A methionine on one beta strand is the landmark of this site, lying among aromatic and small residues with a helix nearby. It belongs to an archaeal FeS cluster biogenesis domain-containing protein, the target of a 117-residue nanobody. All structures and binding effects described here are computed, not measured.

Target sequence: MITVTSKAVETINAIVKEAKKTDPIRVFFAGYSCSGPSYMMAFDKKKDEDIETKVDGFTLIYEKGLEEELKEAIVDSVDTPEGPGVIVRVKPTGTTACSTCAGCH

Starting nanobody: QVQLVESGGGLVQPGGSLRLSCAASRSLSSFDFVGWYRQAPGKERESVASHLGGYGTYYADSVKGRFTISRDNAKNTVYLQMNSLKPEDTAVYYCTTASRAKFERSWGQGTQVTVSS

Modelled complex:
Amino acid sequence: MITVTSKAVETINAIVKEAKKTDPIRVFFAGYSCSGPSYMMAFDKKKDEDIETKVDGFTLIYEKGLEEELKEAIVDSVDTPEGPGVIVRVKPTGTTACSTCAGCH
Amino acid sequence: QVQLVESGGGLVQPGGSLRLSCAASRSLSSFDFVGWYRQAPGKERESVASHLGGYGTYYADSVKGRFTISRDNAKNTVYLQMNSLKPEDTAVYYCTTASRAKFERSWGQGTQVTVSS
Repeated sequence: MITVTSKAVETINAIVKEAKKTDPIRVFFAGYSCSGPSYMMAFDKKKDEDIETKVDGFTLIYEKGLEEELKEAIVDSVDTPEGPGVIVRVKPTGTTACSTCAGCH
Repeated sequence: QVQLVESGGGLVQPGGSLRLSCAASRSLSSFDFVGWYRQAPGKERESVASHLGGYGTYYADSVKGRFTISRDNAKNTVYLQMNSLKPEDTAVYYCTTASRAKFERSWGQGTQVTVSS
């Protein structure tokens, strides 16, 4: 099951309140990082084939093809230039660490 | 929401080059997500290239070494340089951006790229 940290729950609920939206929040593939694949979140409409996960105060959706990759994912809070935001971390998929990525460790 | 307008598509011969542009109506920060997706007839939309601030740049295996995503913050524009084009690159190309702090995702209306002899 996808894990949402307590801080991420607070951040997500604040974003939802500010946006005044009741839409589900889609988790989507955003690319690869030094730590492996990266995902982001955005308000979106549920599609028939989406997997749905209810969290306190909001609903997450993602396409069926991502279910296996996201079952151990961690949604966490992160500071951004626009204020607190959210990232989705997944386990590395092996040896995908990139030593030349900007901002990598 | 960000308004995104793509341009630079067209018809090109195999081996040719095109540069797509995506003009944004608001400032692009170095920590926002920007990306290019494409959709060929009868296929699902697929990610081609993207940049997520603090995490790096992604290219699909089918375009690595041929396509380059870049941005010009002064012009609020994202580019996709496409070299060594193949008929398999024929698709409608879409610009997208997303915000980690606002859960906003915006799509352009798309620009057609056709690679044909």

Numbering is sequential along each chain, not by an antibody scheme, and the methionine is the target's M40. Every edit is to the binder, and each variant is compared with the reference, the best design so far.

The first variant changes S to G at position 50 and F to G at position 103. In CDR2, S50 hydrogen-bonds to the backbone of target A30. In CDR3, F103 fills a pocket formed by target I12, I15, I25, M41, A42, F43 and V86, and forms a backbone hydrogen bond with F43. The variant ranks far worse, and no reliable bound arrangement emerges. Emptying the pocket is the likely cause, though neither edit is tested alone.

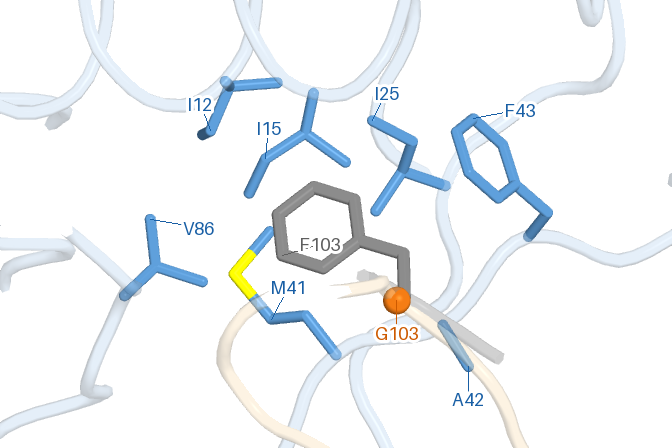
F to G at position 103 among target I12, I15, I25 and F43, with the old side chain gray, the new one orange and the target blue. Here and below, any dashes link polar atoms that lie close in one sampled model; the text goes by what most predictions agree on, which may be fewer bonds.

Next come G to S at position 54, which has no steady contact, and A to P at position 98, which touches target M40. Predicted affinity falls. S54 finds no lasting partner, while P98 adds target F28. Either edit may restrict a backbone shape that its loop needs.

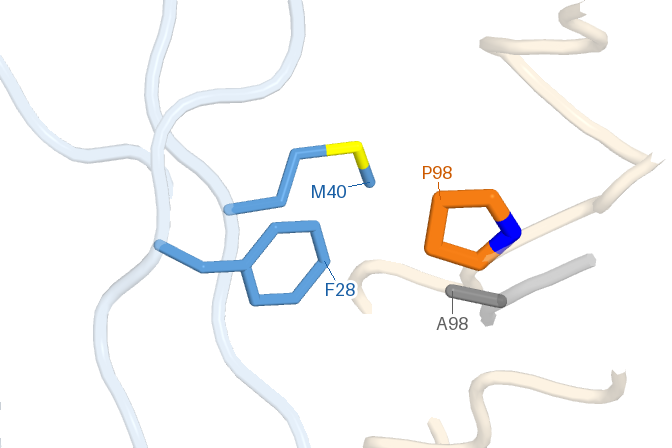
A to P at position 98, beside target F28 and M40.

F to Y at position 103 adds a hydroxyl to the ring in the pocket. The ranking is about the same, and the reference stays. Tyrosine keeps most pocket contacts but loses target V86 as the binder shifts, suggesting that the hydroxyl is tolerated without being useful.

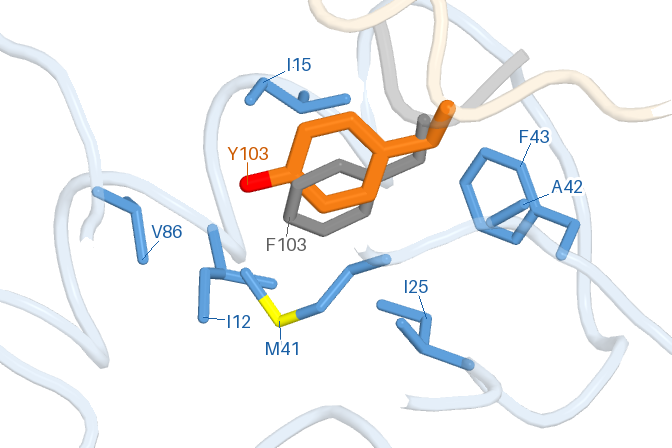
F to Y at position 103, among target I12, I15, I25, F43 and V86.

In CDR1, F to Y at position 33 alters a ring resting on target A30 and M40. This is a predicted gain and becomes the reference. The contacts are unchanged and do not explain it, though a hydroxyl may suit a partly exposed spot.

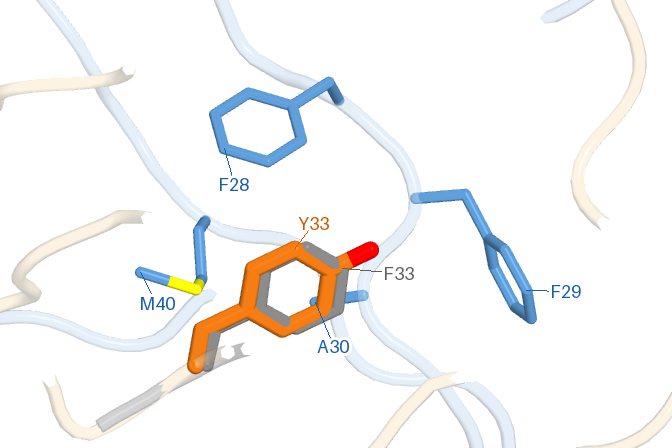
F to Y at position 33, near target F28, F29, A30 and M40.

G to L at position 56 adds a side chain where CDR2 has no steady contact. The variant is expected to be a weaker binder. L56 reaches target S33 while binder Y55 loses it, so one contact seems merely to replace another.

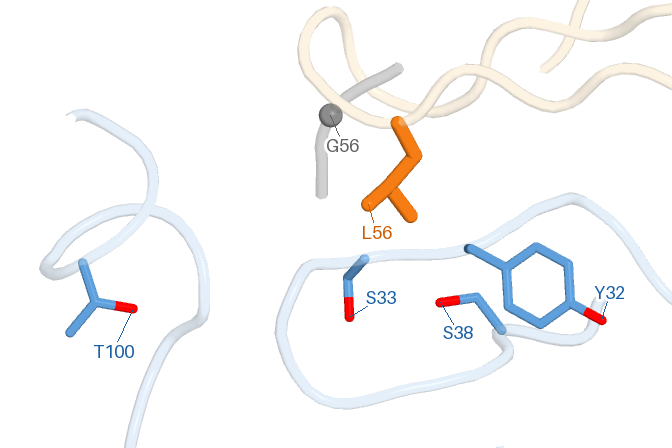
G to L at position 56, near target Y32, S33 and S38.

Two CDR2 edits follow: Y to N at position 55, which touches target S33, and Y to I at position 58, which lies against target F29 and Y32. The pair ranks worse. N55 keeps S33 and gains a backbone hydrogen bond with target H105, while I58 touches target G31 and Y32 but loses F29. The lost aromatic surface may outweigh the new bond.

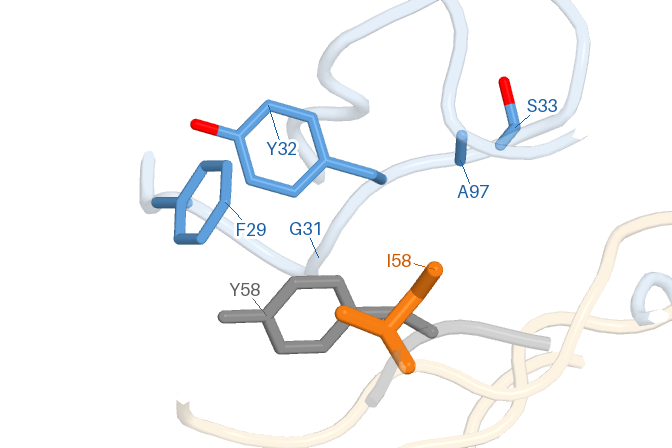
Y to I at position 58, near target F29, G31 and Y32.

R to K at position 105 changes the CDR3 residue lying against target F28. The result is a predicted loss. Lysine still touches F28, but binder Y58 loses target F29. Since the charge is preserved, arginine's flat guanidinium group, which can stack on aromatic rings, may be what matters.

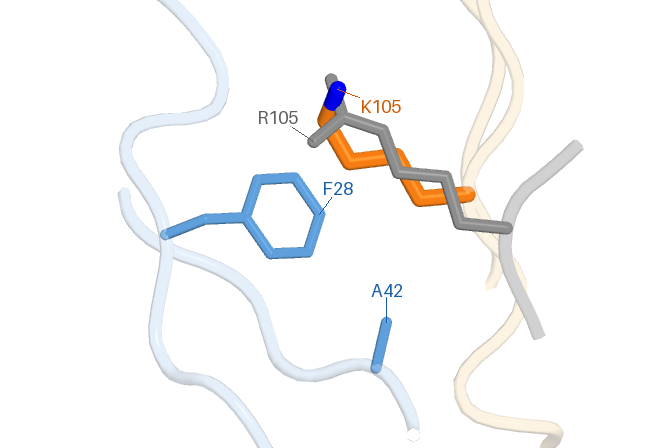
R to K at position 105, beside target F28 and A42.

Y to S at position 33 removes the ring on target A30 and M40, and K to Q at position 102 alters a CDR3 residue that grazes target I15 and F43. Together they give a poorer predicted binder. Serine hardly reaches the ring's partners, and glutamine only brushes I15. The lost packing at 33 is the likelier cause.

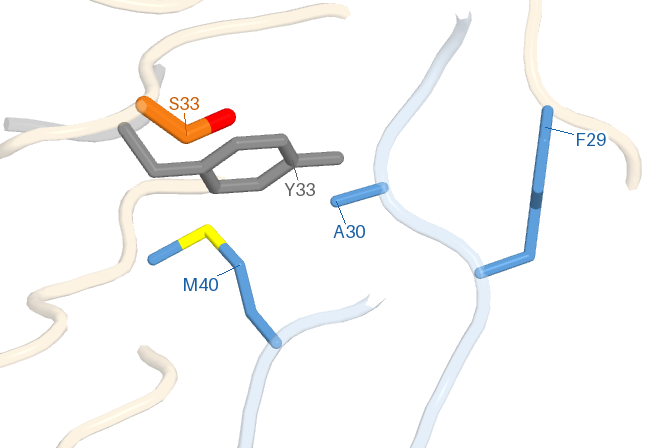
Y to S at position 33, near target F29, A30 and M40.

In CDR2, L to M at position 52 lengthens a side chain in light contact with target A30, M40 and I87. Predicted affinity drops. Methionine sits more closely against A30 and M40, and binder Y55 gains I87, so the contacts offer no explanation.

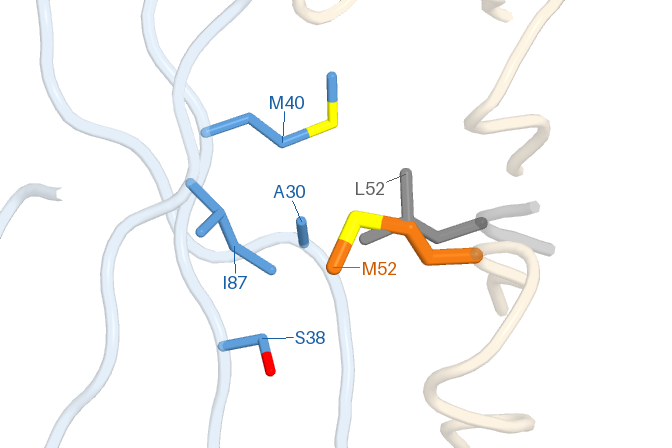
L to M at position 52, near target A30, M40 and I87.

Y to S at position 33 now appears alone, again taking the ring off target A30 and M40. It ranks worse. Serine only skims both, and this edit is enough for a predicted loss without any change at 102.

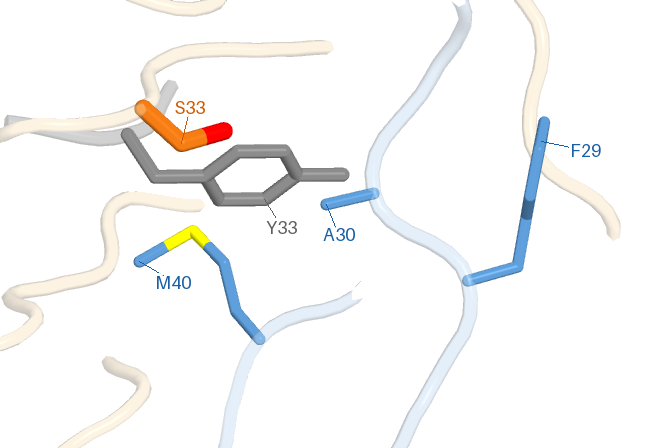
Y to S at position 33 as a single edit, with target F29, A30 and M40.

Y to V at position 33 offers the same A30 and M40 patch a branched, nonpolar group. A weaker binder is expected. Valine keeps M40 but loses A30, and binder R105 ends up near the like-charged target R26. Covering this patch probably takes the reach of a ring.

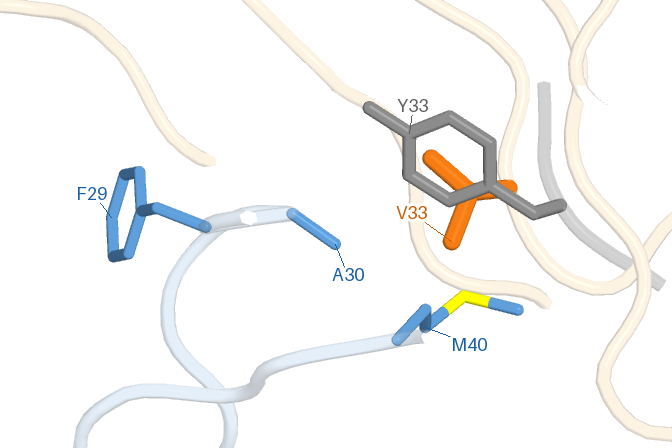
Y to V at position 33, near target F29, A30 and M40.

In CDR3, S to I at position 99 replaces a hydrogen-bond partner of target E82. Predicted affinity rises, and this becomes the reference. I99 only brushes target M40, binder A101 leaves E82, and binder R100 loses its backbone bond with target V86. Contacts do not account for the gain; perhaps the branched side chain steadies the loop.

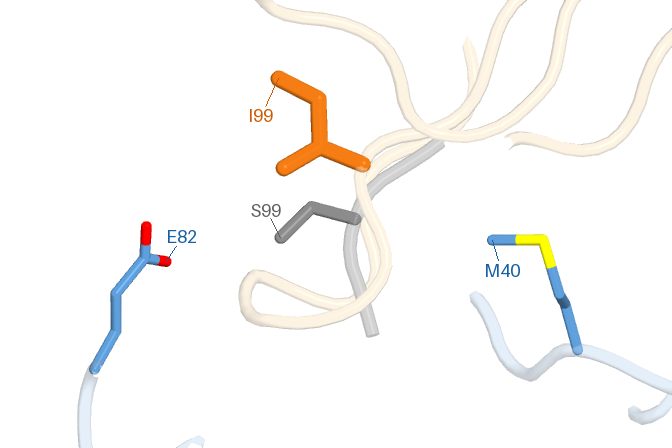
S to I at position 99, with target M40 and E82.

R to Y at position 105 swaps the charged group on target F28 for a ring. The predicted loss is large. Tyrosine still meets F28, but the binder shifts: its Y33 loses F28 while gaining a hydrogen bond to the backbone of target A30, and its L52 leaves A30. A ring apparently cannot stand in for arginine.

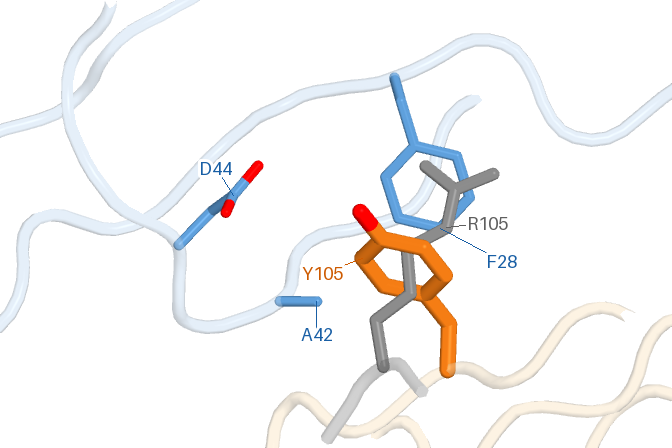
R to Y at position 105, near target F28, A42 and D44.

Y to R at position 55 replaces the ring touching target S33. Predicted affinity is essentially unchanged, and the reference stays. R55 grazes target G103 and H105, and binder S50 regains its bond to the backbone of target A30. This position seems not to need a ring.

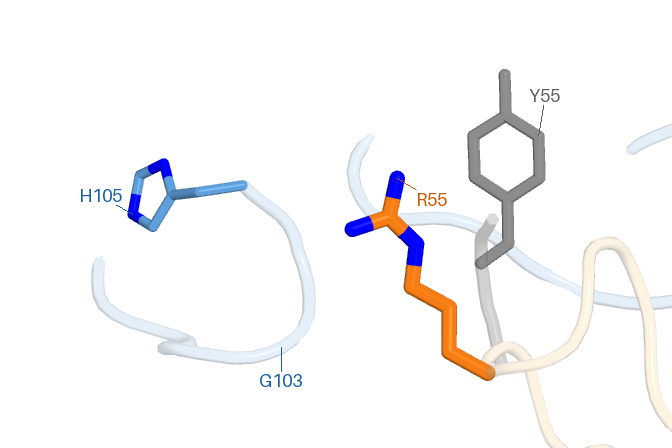
Y to R at position 55 near target G103 and H105, with the old binder laid onto the new pose.

D to F at position 32, a CDR1 residue brushing target M40, comes with L to M at position 52, which now rests on target A30. The variant ranks far worse. The binder moves, leaving F32 grazing target E82, M52 on M40 and binder Y33 off target F28. The added bulk may disturb the fit, but the share due to each edit is unknown.

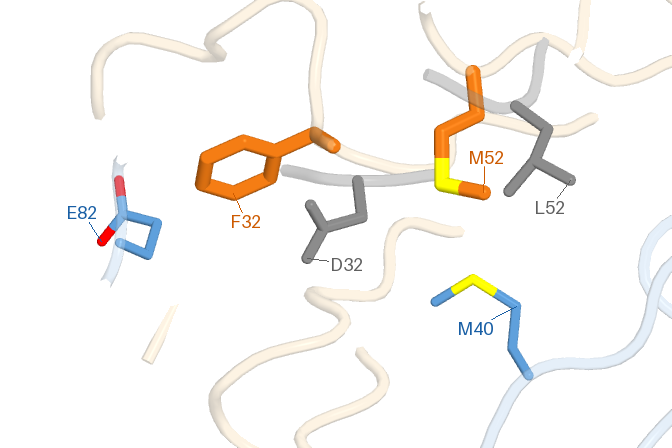
L to M at position 52 and D to F at position 32 near target M40 and E82, with the old binder laid onto the new pose.

R to L at position 105 makes the partner of target F28 purely aliphatic. Predicted affinity falls steeply. Leucine touches both F28 and target A42, yet binder Y33 loses F28 and binder L52 loses target A30. Hydrophobic contact alone seems unable to do arginine's job.

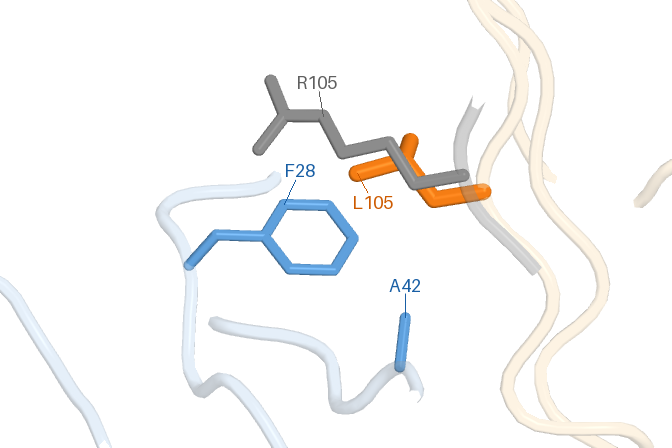
R to L at position 105, beside target F28 and A42.

G to L at position 56, still without a steady contact, returns alongside K to T at position 102, which grazes target I15 and F43. The pair is a better predicted binder and becomes the reference. T102 keeps those light contacts, L56 brushes target Y32 and S33, binder Y55 loses S33, and binder R105 gains target A42. L56 alone ranked worse earlier, which hints at T102, but the reference has since acquired I99, so neither edit can take the credit.

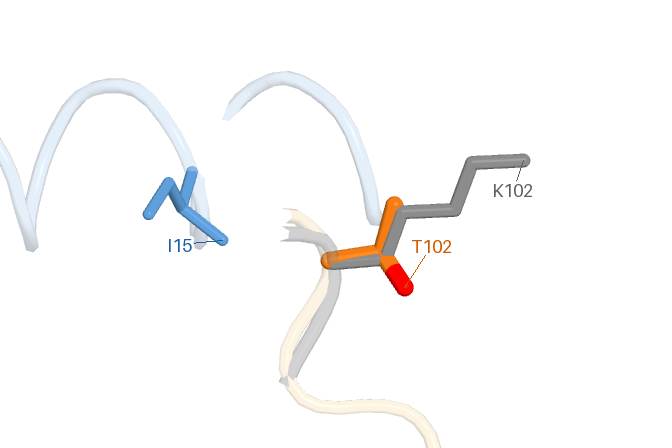
K to T at position 102, beside target I15.

Y to V at position 58, on target F29, G31 and Y32, is paired with R to I at position 105, on target F28 and A42. A much weaker binder is expected. Both new residues keep those partners, so a list of contacts cannot explain it. The result fits the other replacements of R105, though V58 may contribute.

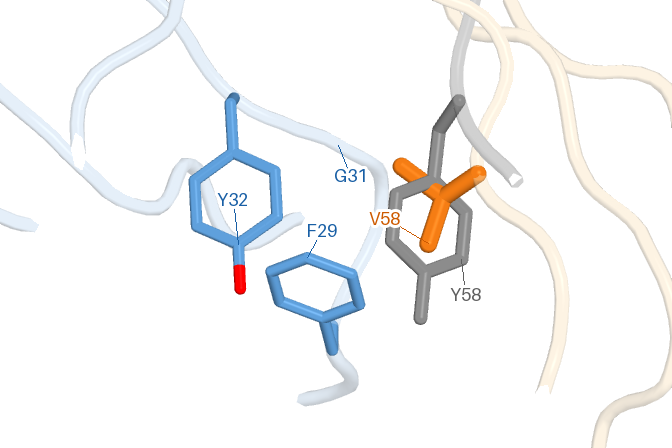
Y to V at position 58, near target F29, G31 and Y32.

F to L at position 103 shrinks the side chain in the hydrophobic pocket. It ranks worse. Leucine keeps target I15, I25 and M41 and both its packing and backbone bond with F43, but loses I12, A42 and V86, probably leaving the pocket underfilled.

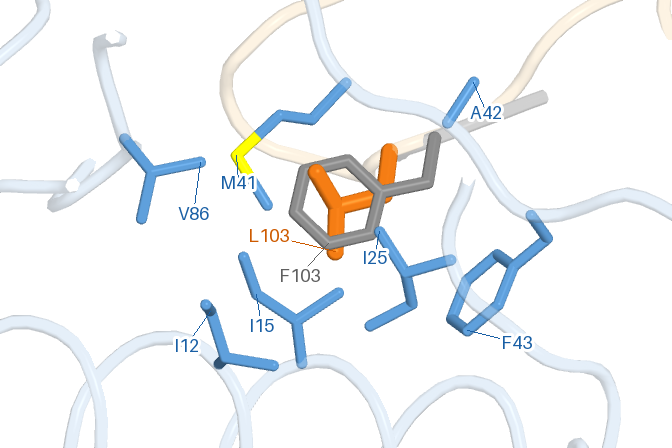
F to L at position 103, among target I12, I15, I25, A42, F43 and V86.

The best design overall carries F to Y at position 33, G to L at position 56, S to I at position 99 and K to T at position 102. It ranks far better than the start, and its interface is predicted with confidence.

Final nanobody: QVQLVESGGGLVQPGGSLRLSCAASRSLSSFDYVGWYRQAPGKERESVASHLGGYLTYYADSVKGRFTISRDNAKNTVYLQMNSLKPEDTAVYYCTTAIRATFERSWGQGTQVTVSS

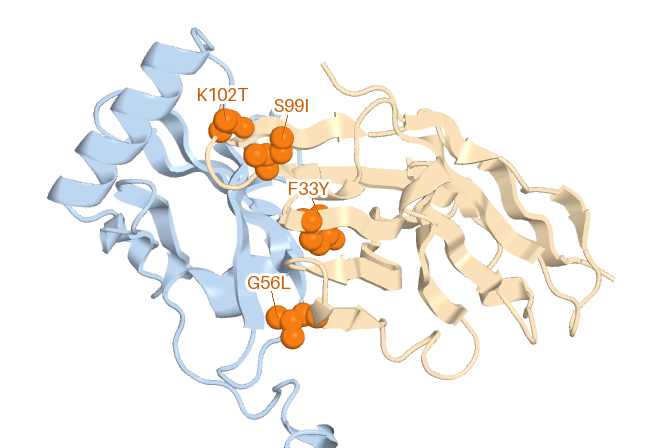
The final complex, with the target pale blue, the binder pale orange and the side chains that differ from the start as orange spheres.

The predictions favor an aromatic ring at binder position 103, filling the pocket between the target's helix and strands, with a backbone bond to target F43. They favor tyrosine at 33 over target F28, A30 and M40, and arginine at 105 against target F28 and A42. Binder L52 on target A30 and R100 on target M40 complete the interface, along with Y58 on target F29, G31 and Y32, although 58 is never edited alone and 100 is never edited. Isoleucine is preferred to serine at 99, L56 and T102 are supported only as a pair, and 55 tolerates arginine. The changes to avoid are smaller side chains at 33 or 103, methionine at 52 and replacing R105, even with lysine.